# A minibinder against an Alistipes sigma-70 factor

The binder covers a largely helical surface of the DNA-directed RNA polymerase sigma-70 factor from Alistipes, where aromatic and aliphatic side chains lie among charged ones. All structures and binding effects described here, however plausible, are predictions rather than measurements.

Target sequence: MKFTFGRQQSDSSLISAVKKGDKGAYEQLFVRYYPTLLRFIHGMLKDNHMAEDIAQNIFMKLWIHREKLDSTQSLKNYLFVLAKHEIFNIFKAKRTTMLSLLPQLNDRDIEDRGYSIEEQYNYAELNELLIQNISKMPPQRQLIFRMSRCEHLSNREIAERLGLSVRSVDKHIELALKDLHNSIC

Starting binder sequence: MISPEIAFFINFASQFVEFFGDDDDDDIEGLITDVLPETGFSPEVKKSLLSLFRILLRERRRR

The two are predicted to dock like this:
Amino acid sequence: MKFTFGRQQSDSSLISAVKKGDKGAYEQLFVRYYPTLLRFIHGMLKDNHMAEDIAQNIFMKLWIHREKLDSTQSLKNYLFVLAKHEIFNIFKAKRTTMLSLLPQLNDRDIEDRGYSIEEQYNYAELNELLIQNISKMPPQRQLIFRMSRCEHLSNREIAERLGLSVRSVDKHIELALKDLHNSIC
Amino acid sequence: MISPEIAFFINFASQFVEFFGDDDDDDIEGLITDVLPETGFSPEVKKSLLSLFRILLRERRRR
Repeated sequence: MKFTFGRQQSDSSLISAVKKGDKGAYEQLFVRYYPTLLRFIHGMLKDNHMAEDIAQNIFMKLWIHREKLDSTQSLKNYLFVLAKHEIFNIFKAKRTTMLSLLPQLNDRDIEDRGYSIEEQYNYAELNELLIQNISKMPPQRQLIFRMSRCEHLSNREIAERLGLSVRSVDKHIELALKDLHNSIC
Repeated sequence: MISPEIAFFINFASQFVEFFGDDDDDDIEGLITDVLPETGFSPEVKKSLLSLFRILLRERRRR
């Protein structure tokens, strides 16, 4: 058994074995995916204990409900869906609690409904955020970023049109993404 | 000010790209489009977020 362990059995093979109660196959899936899953949850929650609890609970559910697993489906996608559900539930709960503690001027904005009016307001905020952060970039970086985002041009096409190297275009896009990420975090 | 919902989703998109960034699976974009209805965002906001996600994914894959 350990001899084949080092040949990286496919997820499909391991899932099929887990469905039959094979604890060794379950441990192989845990070793393969638990670190990546934990990193994702921690990146969202910034709380080591909560992230560990959620990741462990996801794998516990994987084992408990193993007979319902589908060996033809991506396990990584399944783990993502479970983690996303827990993360979104926590975010919705925090949002509701945070707004209930604020002055009552805006308590009706989050009336437990995702109305189309809120969708329109969220669009305006995202657009304003993007415009504000893009406008702070150096002019050439702004142009390159808009060509990539709005015109969907490849980095090669952008480089050709602007007379730049592909590496220079890559660098400008990298820095633009860094600027946007830093403005949020 | 940045709304908490928009800040949350942009961080989510960044973490999503890190989680799937080494995969060559064509259906990764499908996963993010399945998430967008849960956000309550308008079609225009969803389009903008998807465009940002594509840029983040391309940048991650160049590493």

The starting binder has three helices and 63 residues. Helix 1 lies across target Phe40, Met44, Phe80 and Phe88, helix 2 meets target Asn77 and Lys84, and helix 3 runs from target Tyr123 toward Arg149. Each candidate mutates the current lead, initially this starting design, and is compared with it.

## Helix 1 and the aromatic patch

The Q15F/F16I variant shows far poorer predicted binding. In the lead, binder Gln15 lies against target Phe40, Gly43 and Met44, while binder Phe16 contacts target Phe80. The candidate has no reliable modelled pose, so crowding at position 15 and the loss of a ring at 16 are only possible explanations.

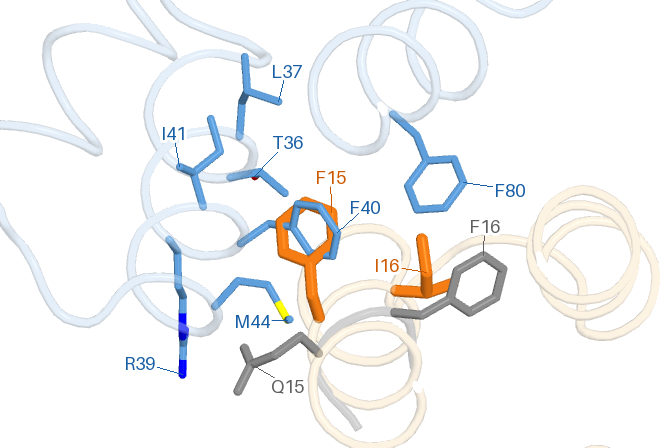
Q15F/F16I laid onto the earlier pose near target Phe40, Met44 and Phe80, with old side chains gray, new ones orange and target residues blue. In every panel, a dashed line is a polar contact in that particular model; the text goes by what most predictions agree on, which may be fewer bonds.

The computed consequence of A7L/Q15I/V45H is greatly weakened binding. Binder Gln15 is again replaced, Ala7 had only grazed target Ile184, and Val45 had rested against target Asn122, Tyr123 and Leu126. A larger, polar histidine may fit that site badly, but the placement is too uncertain to tell.

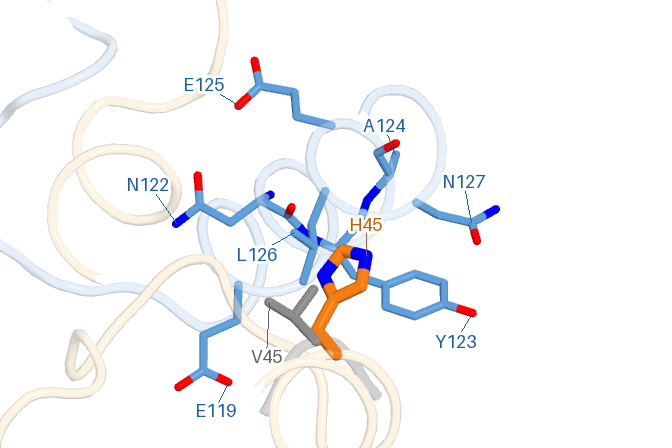
V45H laid onto the earlier pose, beside target Asn122, Tyr123 and Leu126.

Variant F12M/S14N gives a predicted loss of affinity. Binder Phe12 sits among target Phe40, Met44, Phe80, Lys84 and Phe88, whereas Ser14 only brushes target His181. No dependable pose emerges. Losing the ring is the likelier cause, since flexible methionine cannot offer the same flat face.

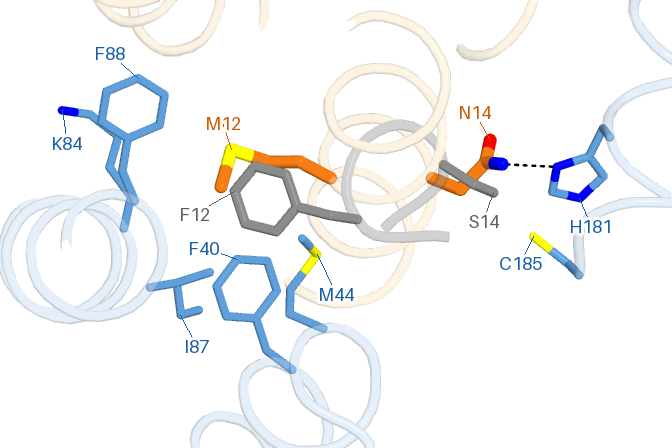
F12M/S14N with target Phe40, Met44, Phe88 and His181.

## The rim of the interface

E5K/E44P/R62W has essentially no effect on predicted binding, and the lead stays. Binder Glu5 gives up target Phe91 and a salt bridge to Arg95, and the lysine meets target Leu105 instead. Proline at 44 keeps little contact with target Tyr123, and position 62 moves from target Asn155 to Ile173. Binder Phe8 also loses target Ile87. These contacts may be dispensable, or gains may offset losses.

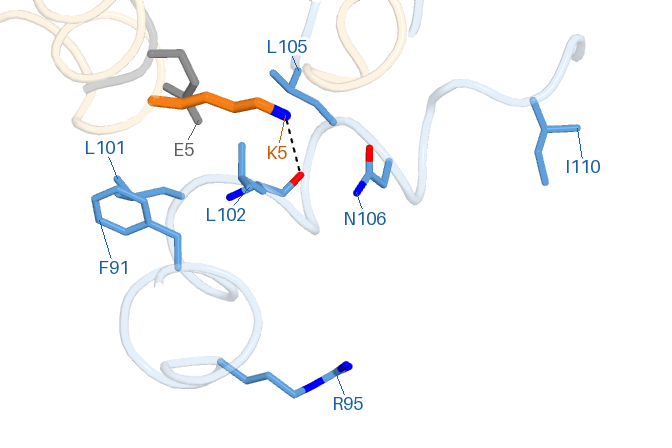
E5K with target Phe91, Arg95 and Leu105.

Variant F20L/D23S/V45T behaves as a compromised binder in the model. In the lead, binder Phe20 covers target Lys76, Asn77 and Phe80, and Asp23 pairs with that lysine. The mutations remove a ring and a charge, and put a hydroxyl into the Val45 contact with target Leu126. Any could matter, and the resulting pose is unresolved.

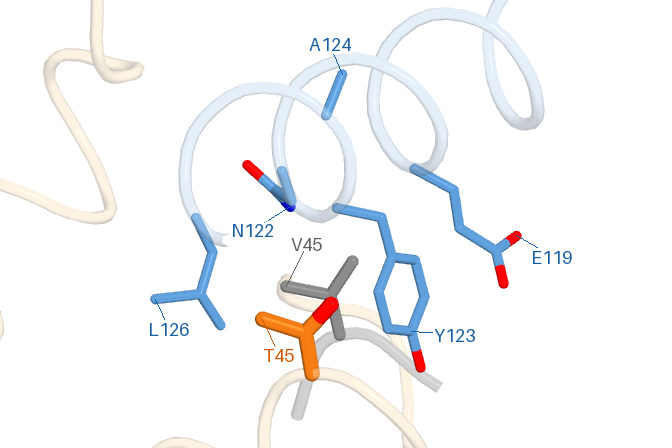
V45T with target Asn122, Tyr123 and Leu126.

## Helix 2 and the end of helix 3

I32M/V35S makes a far better predicted binder and becomes the current lead. Binder position 32 has no stable target contact with either side chain. Val35 touched target Phe80, Lys84 and Phe88, while the smaller serine touches only Phe88. Reduced contact does not explain the gain; relief of crowding or better packing within the binder might, and neither mutation is tested alone.

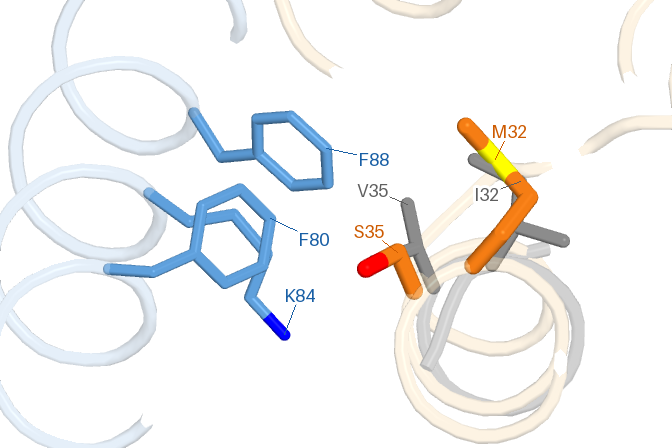
V35S and I32M with target Phe80, Lys84 and Phe88.

The D23E/I55E/R62A variant shows better predicted binding, and these mutations are also carried forward. Binder Glu23, one methylene longer than aspartate, keeps the salt bridge to target Lys76 and now also lies along its side chain. Glu55 retains target Arg149 but gives up the isoleucine's contacts with Phe145 and Leu177. An acid may suit this basic neighbour, although no salt bridge appears. Ala62 drops the lead's salt bridge to target Asp170, and binder Glu38 leaves target Phe88. The gain belongs to the set as a whole.

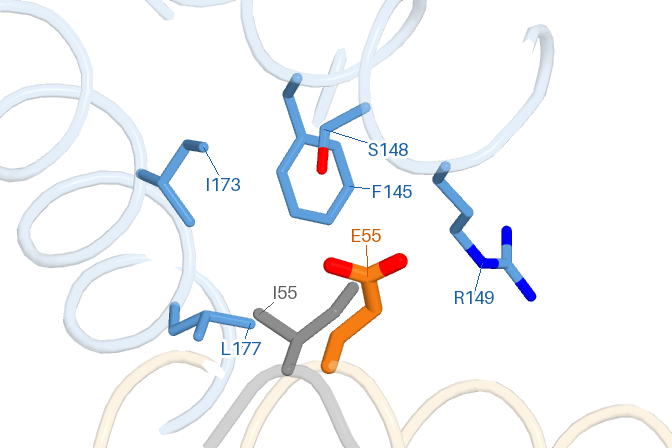
I55E with target Phe145, Arg149 and Leu177.

## The middle of helix 1 and its neighbours

The predicted consequence of Q15L/F16A is much weaker binding. Binder Leu15 still meets target Phe40, Gly43 and Met44, and Ala16 still reaches target Phe80, but the pose shifts. Binder Phe9 loses target Phe88, while Glu38 gains it, along with salt bridges to target Lys84 and Lys92. A methyl group probably covers Phe80 too thinly, although Leu15 may also contribute.

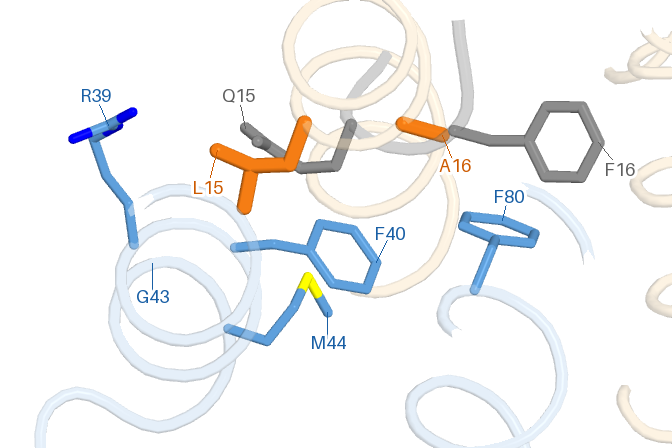
Q15L/F16A with target Phe40, Gly43, Met44 and Phe80.

Variant F9M/A13M/V17I brings a predicted affinity loss. Binder Phe9 rested on target Phe88, which methionine only skims. Positions 13 and 17 make no lasting target contact before or after, so their larger side chains may act within the binder. Binder Glu38 gains target Phe88, and Glu23 loses its packing against target Lys76.

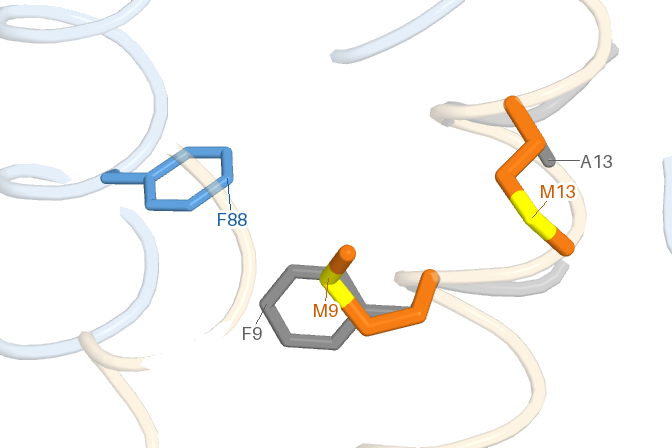
F9M and A13M with target Phe88.

F16E/L31H/R58S is computed to be strongly unfavorable. Binder Phe16 contacted target Phe80, Leu31 contacted target Asn77, and Arg58 was marginally in touch with target Ser148. The candidate cannot be placed with confidence. A carboxylate against an aromatic ring is plausibly costly, and isoleucine and alanine at 16 also accompany large losses.

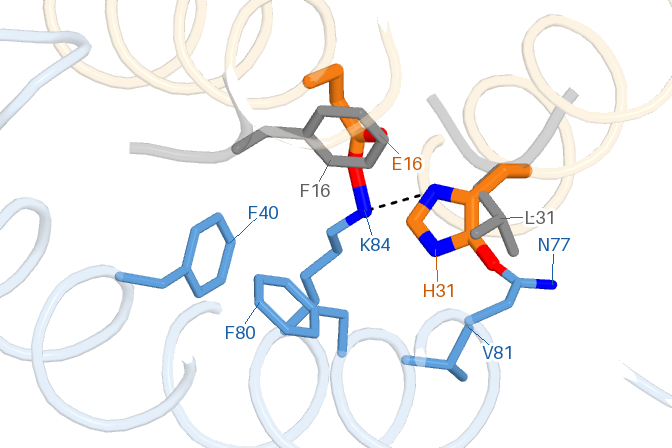
L31H and F16E with target Asn77, Phe80 and Lys84.

## Around target Lys76 and Arg149

Variant F20L/F53A behaves as a weaker binder in the prediction. Binder Leu20 keeps target Lys76 and Phe80 but no longer reaches Asn77. The pose moves, binder Phe12 loses target Phe40, and Glu23 trades its salt bridge with target Lys76 for a hydrogen bond to Ser74. Position 53 has no persistent target contact either way, though alanine could loosen the binder's own packing.

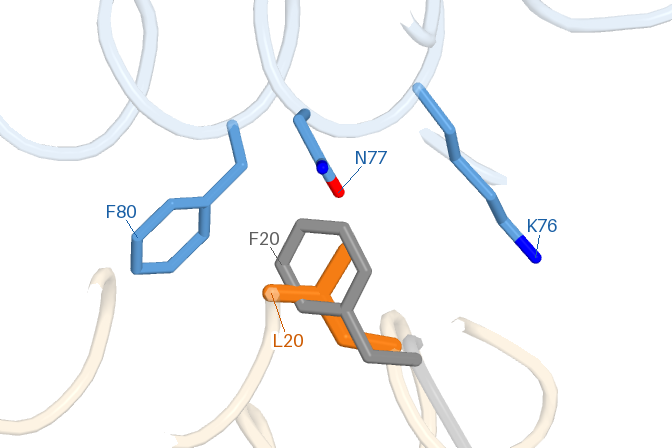
F20L with target Lys76, Asn77 and Phe80, the old binder laid onto the new pose.

D27H/E55L/E59M yields a worse predicted binder. Binder His27 hydrogen-bonds to target Asn77, which aspartate scarcely touched. Met59 adds target Phe145 and Arg149 to the existing Leu177 contact, while Leu55 nearly loses Arg149. In the shifted pose, binder Glu38 gains target Lys84, Phe88 and Lys92, but Phe9, Glu23 and Glu44 lose packing on target Phe88, Lys76 and Tyr123, respectively. Removing two acids near target Arg149 may outweigh the new contacts.

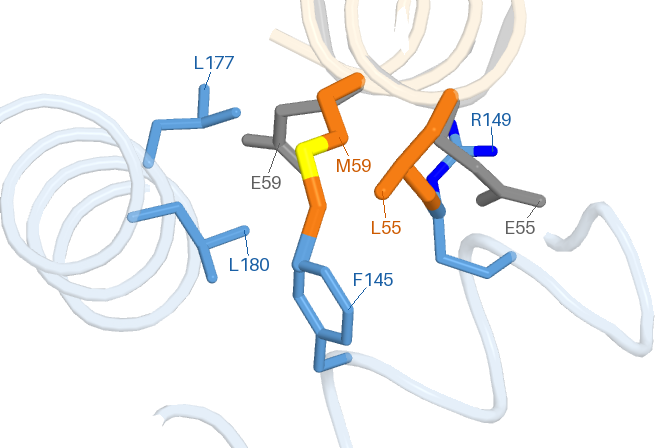
E59M and E55L with target Phe145, Arg149 and Leu177, the old binder laid onto the new pose.

## The face around target Phe40 and Met44

The Q15L/F41L variant shows much poorer predicted binding. Binder Leu15 keeps the glutamine's three target neighbours, while loop position 41 leaves target Asn122 and only grazes Glu119. Binder Phe9 gains target Phe91, and Ser35 and Glu38 gain target Lys84. The contacts do not readily account for so large a loss, but every hydrophobic replacement of Gln15 accompanies one, suggesting that its polar amide matters.

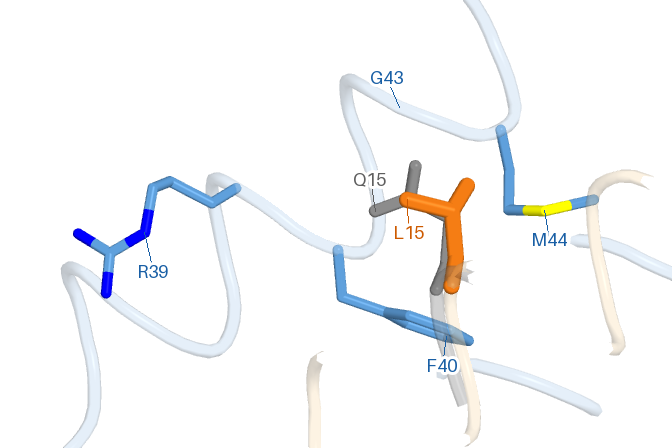
Q15L with target Arg39, Phe40, Gly43 and Met44.

The modelled consequence of F8W/F20L/S48W is sharply weakened binding. Binder Trp8 keeps the phenylalanine's contacts with target Met44, Ile87, Phe88 and Phe91, and Trp48 extends from target Leu126 to Tyr123 and Leu130. Leu20 again misses target Asn77. As with F20L/F53A, the pose shifts, binder Phe12 loses target Phe40 and the Glu23 salt bridge breaks, which implicates the shared mutation. The bulky indoles may add strain, and binder Glu44 also loses target Tyr123.

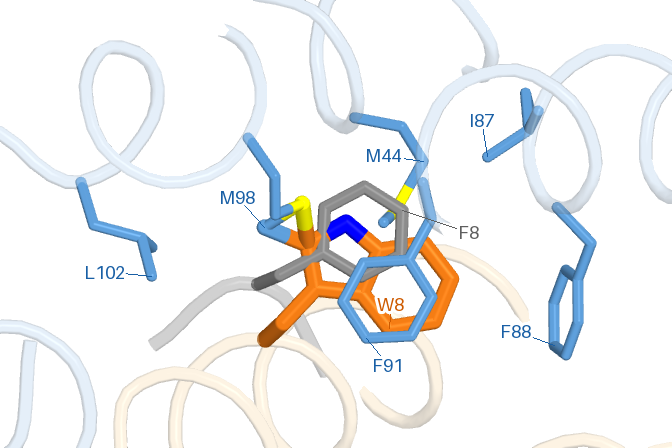
F8W with target Met44, Ile87, Phe88 and Phe91.

Variant F12L/E23I/S42N gives a large predicted affinity loss, with no trustworthy pose. Leucine removes binder Phe12's ring from the aromatic patch, and isoleucine at 23 cannot form a salt bridge with target Lys76. Binder Ser42 had only a faint contact with target Tyr123, so the first two mutations are the more likely causes.

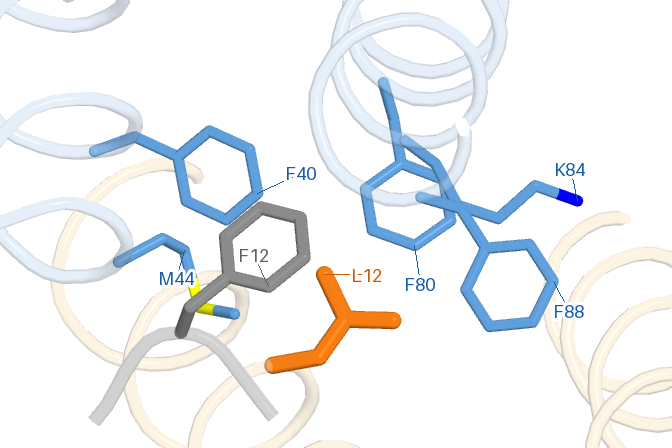
F12L with target Phe40, Met44, Phe80, Lys84 and Phe88.

## The complete interface

The best design combines I32M/V35S with D23E/I55E/R62A. It has a confidently modelled interface and is predicted to bind far better than the start.

Final binder sequence: MISPEIAFFINFASQFVEFFGDEDDDDIEGLMTDSLPETGFSPEVKKSLLSLFRELLRERRAR

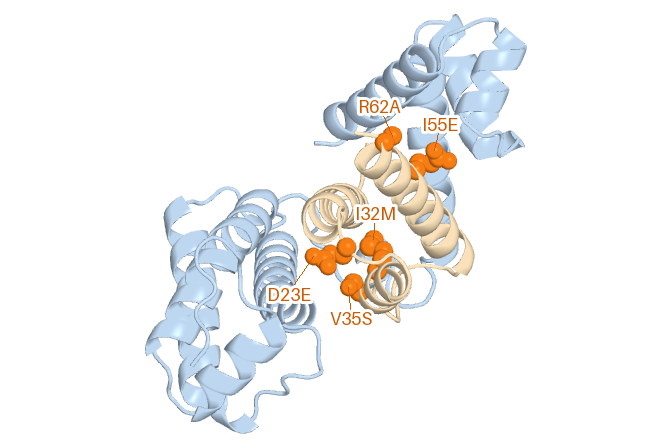
The final complex, with the target pale blue, the binder pale orange and side chains that differ from the start as orange spheres.

Because mutations come in groups, preferences at single positions remain inferences. The predictions favor a row of binder phenylalanines at 8, 9, 12, 16 and 20 against the target patch around Phe40, Met44, Phe80 and Phe88. Binder Phe19, never varied, extends this row and hydrogen-bonds through its backbone to target Lys76. Polar Gln15 is preferred beside target Gly43, and Val45 and Phe41 are retained near target Tyr123 and Asn122.

Around this core, the predictions favor glutamate at binder position 23 for target Lys76, glutamates at 55 and 59 near target Arg149, and a small serine at 35 together with Met32. Binder positions 5, 44 and 62 appear tolerant. They disfavor replacing the helix 1 phenylalanines with non-aromatic residues, making position 15 hydrophobic, removing the acid at 23, and adding bulk merely to gain contacts, since new contacts repeatedly accompany a shifted pose and weaker predicted binding.